Biochemist: The target is a bacterial type II toxin-antitoxin system RelE/ParE family toxin.

Target sequence: MTYSVSIKQSAAKAIDKLPREDRLRIITAIDQLKINPIAGSVLKGEFSGLRRIRIGSYRVVYEVQEQKLVVLVVRIGHRREVYR

Starting antibody Fv, numbered sequentially along each chain: VH: EVQLQESGPSLVKPSQTLSLTCSVTGDSINRQVWSWIRKFPGNKLEYMGYILLFGFTFYHPSLKSRISITRDTSKNQHYLQLSSVTTEDTATYYCANDPGEYWGEGTLVTVSA VL: DIVLTQSPATLSVTPGDSVSLSCRASQSISNYLHWYQQKSHESPRLLIKYASTLESGIPSRFSGSGSGTDFTLSINSVETEDFGMYFCQQVYSDPSTFGGGTKLEIK

This is the structural model for those sequences.
């Protein structure tokens, strides 16, 4: 029972801008969501239905599409910026 | 306890392909960045490249045409292949995670006719 | 490629001395620098992450400082087991690179 991961283009662009070490840590954490998609905390309000994981000062915001077995990564960024 | 061990030939002739195996044992710690690093005579270290759990790789640009890093997750092993070797590839080869918290013991590979 | 220049190349000291080892980057790398120790016939051992964070299990006589382009590894009161090679590594951009090393040897 392994989910696939899909990443929105804007989130993928955000990864490319990061320092090497941060990028590697974030990619590693995203890969682990294939095994445990509910590892992240649920979000409220305007982001209801989404989850996030924390990697240092960064956040990965994602949706679990259980019927499709897909983790969709929708945002990646610094904690102060990722929620707008 | 995570342990890494390199294995492969210690002597390779010029123009051949150097092939090394890194065997990872010891736990359920999910390390997804595995790397190969070599140390030349004279103590110069070179980061050769890395592989992630799902196959994404990075290779040092100077090695890009000759290097391949692959893995077999069922055996918990990562592999280095370096083609068309010369005496300048003589070095001690290490596998490690990134950041380098765990290193193999290293294996000296000599390229000599 | 980001070049790391370590100095001095060799540092001869008596046990009990305090020392500082320099690593200079060819461009700013913020705090994305790690320090390693490597003794003869051993694998590298991670000492310091992110310029100043001491790795678990490393004696407190080791410390790191600096950011940007200039970094220092300090050993307060060198012990006999500290002799060997010390390398810095930048992890800011690919390819990751190492400094040329500093040999700490007994006087």
């Amino acid at each position: 029972m392994t989910y696939s991961v899909s990443i929105k283009q804007s989130a993928a662009k955000a990864i490319d801008k990061l320092p090497r070490e941060d990028r590697l840590r974030i990619i590693t954490a995203i890969d682990q969501l294939k095994i445990n998609p509910i590892a992240g905390s649920v979000l409220k309000g305007e982001f209801s239905g989404l989850r996030r994981i924390r990697i240092g000062s960064y956040r990965v915001v994602y949706e679990v599409q259980e019927q499709k077995l897909v983790v969709l990564v929708v945002r990646i960024g610094h904690r102060r910026e990722v929620y707008r | 306890e995570v342990q890494l061990q390199e294995s492969g030939p210690s002597l390779v002739k010029p123009s051949q392909t150097l092939s090394l195996t890194c065997s990872v044992t010891g736990d359920s710690i999910n390390r997804q960045v595995w790397s190969w690093i070599r140390k030349f005579p004279g103590n110069k270290l070179e980061y050769m490249g890395y592989i992630l759990l799902f196959g994404f790789t990075f290779y040092h640009p100077s090695l890009k045409s000759r290097i391949s890093i692959t893995r077999d997750t069922s055996k918990n092993q990562h592999y280095l292949q370096l083609s068309s070797v010369t005496t300048e590839d003589t070095a001690t080869y290490y596998c490690a995670n990134d950041p380098g918290e765990y290193w193999g013991e290293g294996t000296l590979v000599t390229v000599s006719a | 490629d980001i070049v790391l220049t370590q100095s001095p190349a060799t540092l001869s000291v008596t046990p009990g001395d305090s020392v500082s080892l320099s690593c200079r980057a060819s461009q700013s790398i913020s705090n994305y620098l790690h320090w390693y120790q490597q003794k003869s016939h051993e694998s590298p051992r991670l000492l310091i992450k992110y310029a100043s964070t001491l790795e678990s299990g490393i004696p407190s006589r080791f410390s790191g400082s600096g950011s940007g382009t200039d970094f220092t590894l300090s050993i307060n009161s060198v012990e006999t087991e500290d002799f060997g090679m010390y390398f810095c590594q930048q992890v800011y951009s690919d390819p990751s690179t190492f400094g040329g090393g500093t040999k700490l040897e007994i006087k």

Structural biologist: Every structure and binding outcome here is computed rather than measured.

Biochemist: The first trial combines heavy Y50F with light Y32M, D94E and S96R. Heavy Y50 touches target L24, while light Y32 lies against target P19, E21 and D22, hydrogen-bonding to D22. Light D94 forms salt bridges with target R20 and R23, and light S96 touches R20. Gain, loss or neutral?

Structural biologist: A large predicted loss, with no reliable pose. Methionine cannot keep the tyrosine's hydroxyl bond, and the new arginine may repel target R20, but neither effect is isolated.

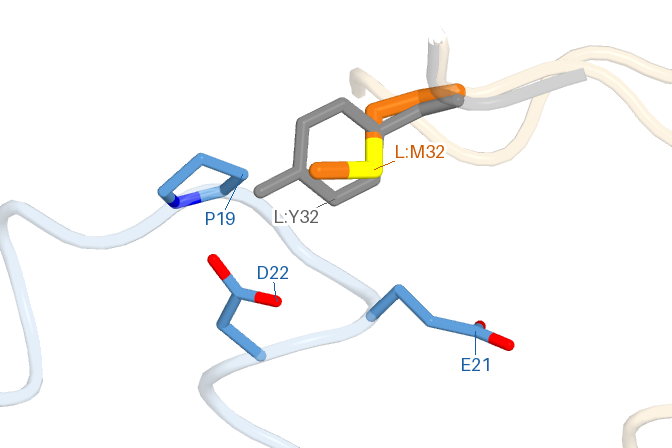
Light Y32M is overlaid on the earlier pose near target P19, E21 and D22, with the old side chain gray, the new one orange and target residues blue. In every panel, a dashed line is a polar contact in that particular model; some don't hold up in repeat predictions, and the text doesn't count them.

Biochemist: Next come light Y32G, Y92T, D94E and S96G. Besides the positions just described, this alters light Y92, which rests on target P19 and bonds backbone to backbone with R20. Good idea or bad?

Structural biologist: Bad; predicted binding drops sharply, and the pose is uncertain. The glycines may strip away packing and loosen the loops.

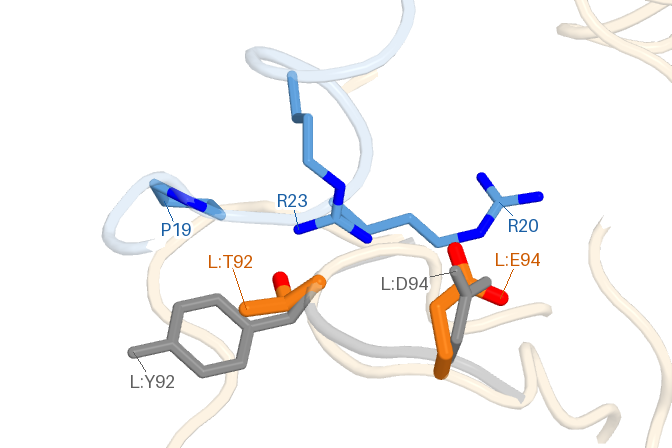
Light D94E and Y92T are overlaid on the earlier pose beside target P19, R20 and R23.

Biochemist: Heavy D98 pairs with target R20 but sits near the like-charged E21. Light Y50 touches target E21 and hydrogen-bonds to R25, light S93 grazes R20, and heavy Q32 has no steady contact. Do heavy Q32Y and D98Y with light Y50F and S93K impair binding?

Structural biologist: Yes, modelled binding is badly impaired. No dependable pose emerges, though removing both a salt bridge and a bonding hydroxyl could explain it.

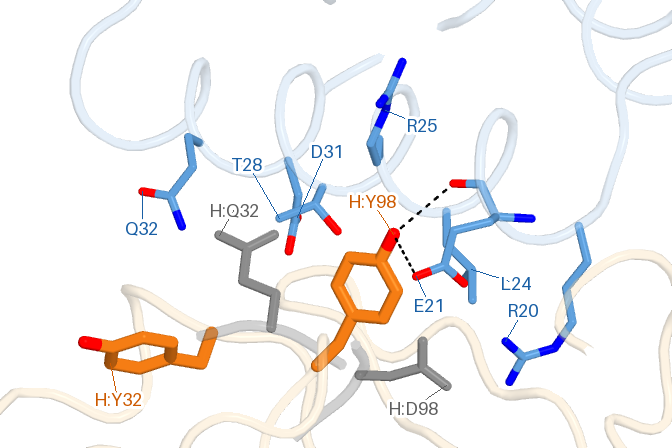
Heavy D98Y and Q32Y appear with target residues including R20, E21, L24 and R25.

Biochemist: What is the predicted effect of light Y92L alone, at the CDR-L3 contact with target P19 and R20?

Structural biologist: Negligible. Leucine keeps both the packing on P19 and the backbone bond to R20, so the ring seems dispensable. The starting design remains the baseline.

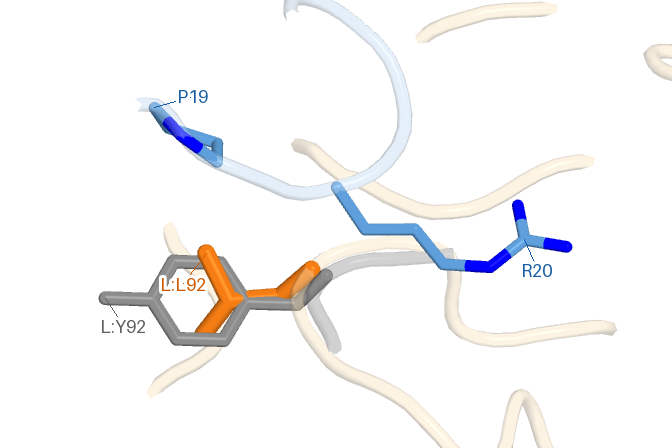
Light Y92L is shown with target P19 and R20.

Biochemist: If we make light Y92F at that same contact, do we lose affinity?

Structural biologist: No, predicted affinity holds about level, and both contacts survive. The hydroxyl looks unnecessary too, but the baseline keeps its tyrosine.

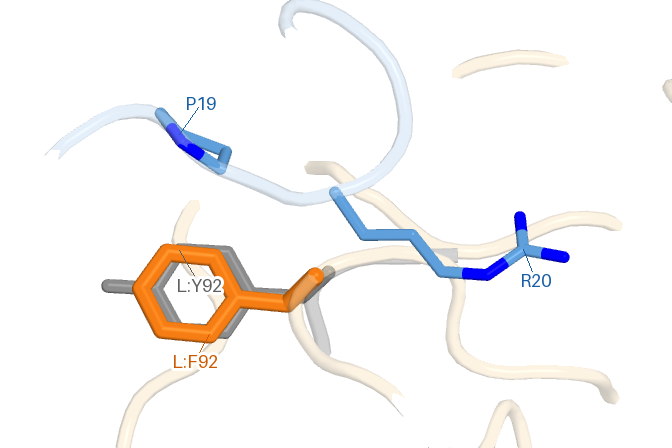
Light Y92F is shown with target P19 and R20.

Biochemist: Neighboring light V91 presses against target E21 and shares a backbone hydrogen bond with it. Is light V91Y predicted to improve on the baseline?

Structural biologist: No, it is a large step backward, without a trustworthy pose. A broad, rigid ring may not fit where the backbones meet.

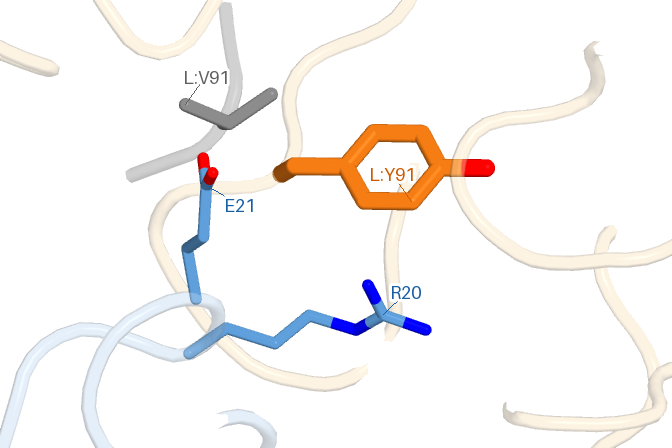
Light V91Y appears beside target R20 and E21.

Biochemist: Heavy D98H replaces the CDR-H3 aspartate that pairs with target R20 near E21. Gain, loss or neutral?

Structural biologist: A predicted loss. Histidine hydrogen-bonds to target E21 and contacts E21 and L24, but the R20 salt bridge disappears. That bridge apparently outweighs both the new contacts and the relief of repulsion.

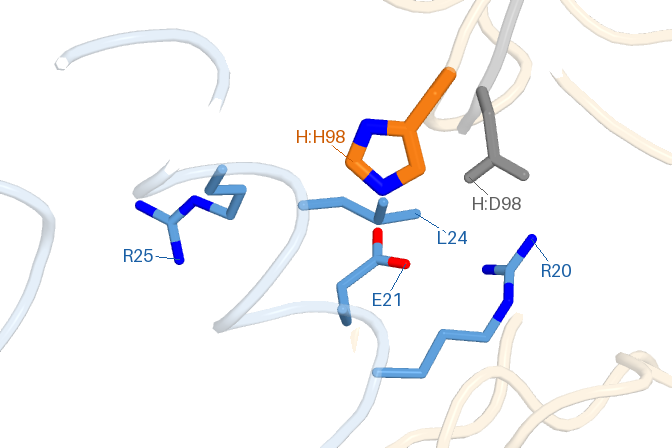
Heavy D98H is drawn with target R20, E21, L24 and R25.

Biochemist: Heavy Y50 and L52 touch target L24 and I27 respectively, heavy P99 brushes target E21, and light V91 bonds to E21's backbone. Heavy Y50R, L52Y and P99F with light V91P: good idea or bad?

Structural biologist: Bad; computed binding falls steeply, leaving no convincing pose. Proline lacks a backbone hydrogen to donate, and arginine may suit target L24 poorly, though any of these mutations could contribute.

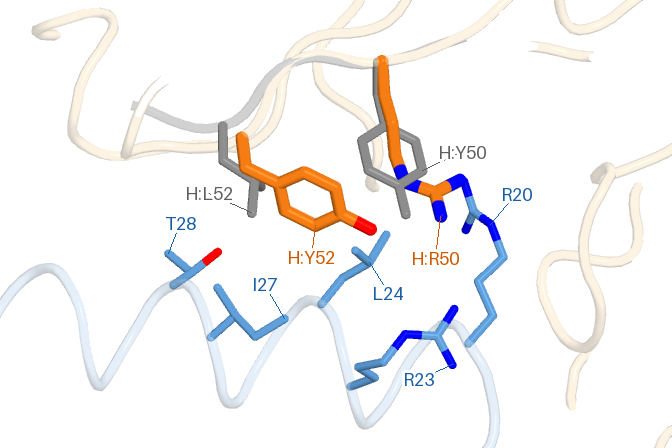
Heavy L52Y and Y50R are overlaid on the earlier pose near target R20, R23, L24, I27 and T28.

Biochemist: Heavy N30 skims target Q32, heavy Q32 and light S52 lack steady contacts, and light D94 bridges target R20 and R23. Do heavy N30T and Q32F with light S52T and D94S impair binding?

Structural biologist: Yes, severely in the prediction, and the pose is unresolved. Losing the charge at light 94 is a plausible cause, although this trial cannot single it out.

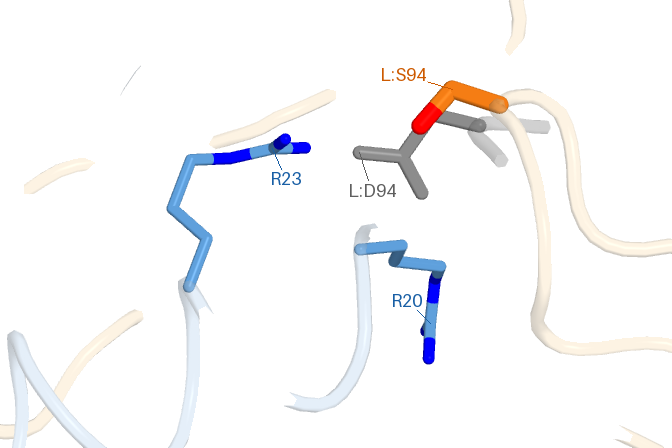
Light D94S is overlaid on the earlier pose beside target R20 and R23.

Biochemist: Light D94E alone lengthens the acid facing those two arginines. Its predicted effect?

Structural biologist: Neutral. Glutamate keeps both salt bridges and the packing against target R20. The earlier losses involving this mutation therefore probably reflect its companions or the combination. The baseline retains aspartate.

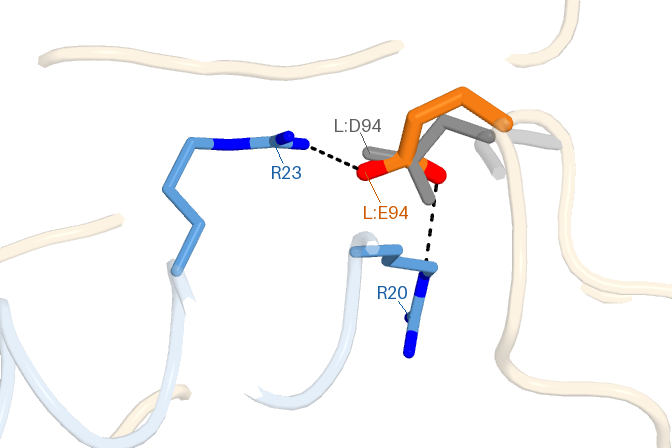
Light D94E is shown with target R20 and R23.

Biochemist: If we replace that same bridging aspartate through light D94Y, do we lose affinity?

Structural biologist: Yes, expected affinity falls greatly, and no reliable pose remains. Since glutamate is tolerated, negative charge seems important here, though tyrosine's bulk may also hurt.

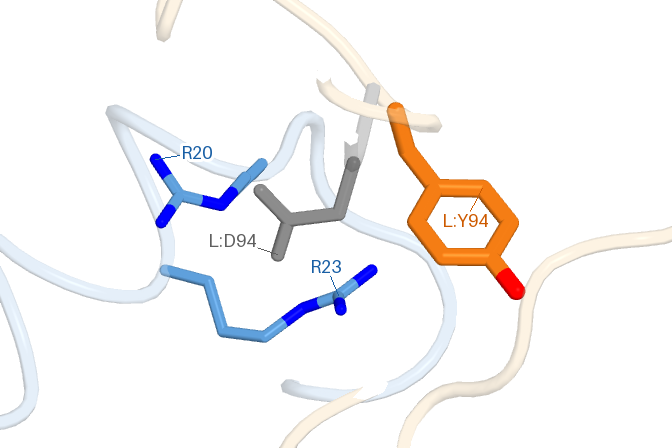
Light D94Y is shown with target R20 and R23.

Biochemist: Now take heavy F54L and T57E with light V91R and S93Y. Heavy F54 rests on target D31 and K34, and heavy T57 has no steady partner. Light V91 contacts target E21, while light S93 grazes R20. Is this predicted to beat the baseline?

Structural biologist: Yes, it is an improvement, and all four mutations enter the baseline. Light R91 keeps the packing and backbone bond with target E21 and adds a salt bridge to it, despite the nearby positive R20. Its flexibility may let it fit where tyrosine seemingly cannot. Heavy L54 meets target V5, I30 and D31, a more hydrophobic setting. Heavy E57 makes no lasting contact, and light Y93 only skims R20.

Elsewhere, heavy F56 gains contact with target I27, and light Y50 replaces light H34 in hydrogen-bonding to target E21. The new charge pair and packing plausibly help, but no single mutation can take the credit.

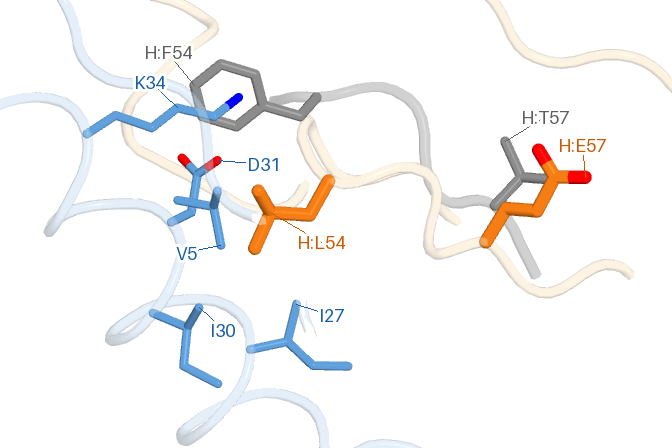
Heavy F54L and T57E appear near target V5, I27, I30, D31 and K34, with the old binder overlaid on the new pose.

Biochemist: In this baseline, heavy L53 in CDR-H2 lies against target D31. Is heavy L53N a gain, a loss or neutral?

Structural biologist: A predicted gain, and it is carried forward. Asparagine keeps the contact and adds a hydrogen bond to D31. An amide probably suits that carboxylate better than a hydrocarbon does.

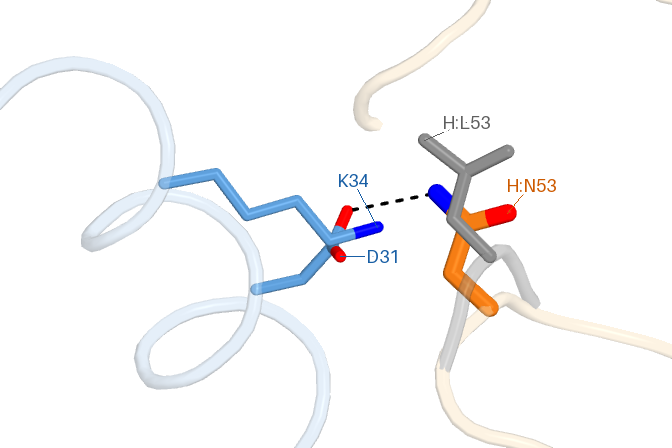
Heavy L53N is drawn with target D31 and K34.

Biochemist: Heavy Q32G removes a CDR-H1 side chain with no steady target contact. Good idea or bad?

Structural biologist: Good; predicted affinity rises, and the mutation joins the baseline. Glycine has no steady contact either, so its own interactions do not explain the gain. Heavy L52 newly touches target L24, perhaps because the loops settle differently.

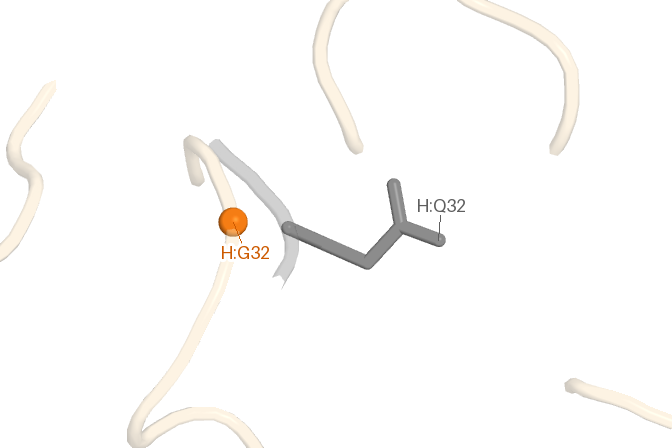
Heavy Q32G is shown with no target residue close enough to draw.

Biochemist: Heavy F56 now sits against target I7, I15 and I27. Does heavy F56Y impair binding?

Structural biologist: No, modelled binding is about unchanged. Tyrosine keeps I15 and I27 but loses I7, and its hydroxyl seems to offer little on this nonpolar patch. Phenylalanine stays.

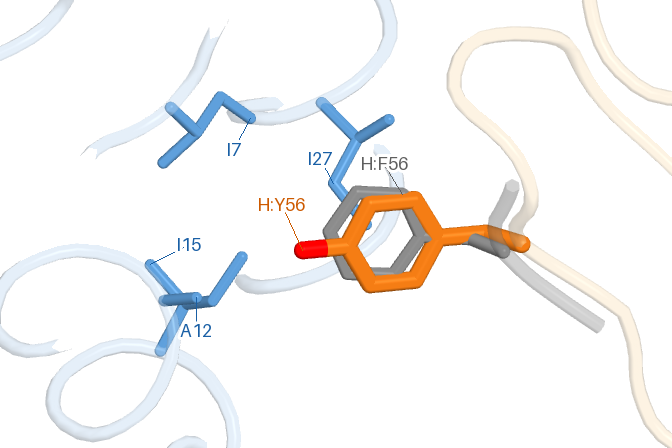
Heavy F56Y appears with target I7, A12, I15 and I27.

Biochemist: Which design is best overall?

Structural biologist: The one carrying heavy Q32G, L53N, F54L and T57E with light V91R and S93Y. It is predicted to bind far better than the start, with a confidently modelled interface.

Final sequence: VH: EVQLQESGPSLVKPSQTLSLTCSVTGDSINRGVWSWIRKFPGNKLEYMGYILNLGFEFYHPSLKSRISITRDTSKNQHYLQLSSVTTEDTATYYCANDPGEYWGEGTLVTVSA VL: DIVLTQSPATLSVTPGDSVSLSCRASQSISNYLHWYQQKSHESPRLLIKYASTLESGIPSRFSGSGSGTDFTLSINSVETEDFGMYFCQQRYYDPSTFGGGTKLEIK

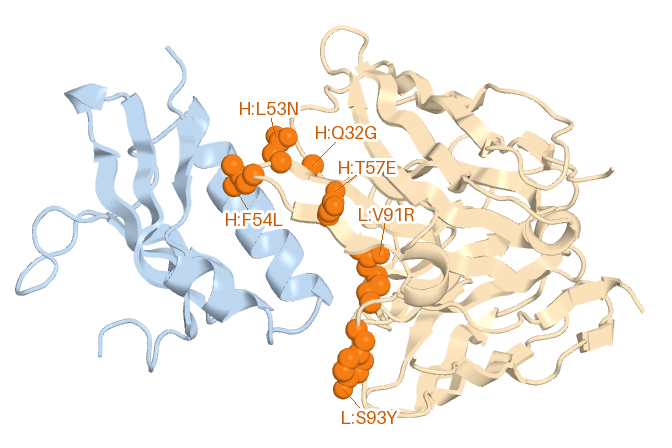
The final complex shows the target in pale blue and the binder in pale orange, with side chains that differ from the start as orange spheres.

Biochemist: What does this target want from a binder?

Structural biologist: The predictions favor complementary charges along its helix: aspartate or glutamate at light 94 for target R20 and R23, and aspartate at heavy 98 for R20. Arginine at light 91 complements target E21, although its support comes from a combined trial. Tyrosines at heavy 47 and 50 and light 32 and 50 supply hydrogen bonds around these charges. Light 92 accepts tyrosine, phenylalanine or leucine against target P19 while its backbone holds R20.

Farther along, the favored design places hydrophobic heavy L52, L54 and F56 over target V5, I7, I15, L24, I27 and I30. It prefers asparagine at heavy 53 for target D31, and glycine at heavy 32. The predictions argue against removing either acid that pairs with target R20, putting tyrosine at light 91, or stripping several polar contacts at once.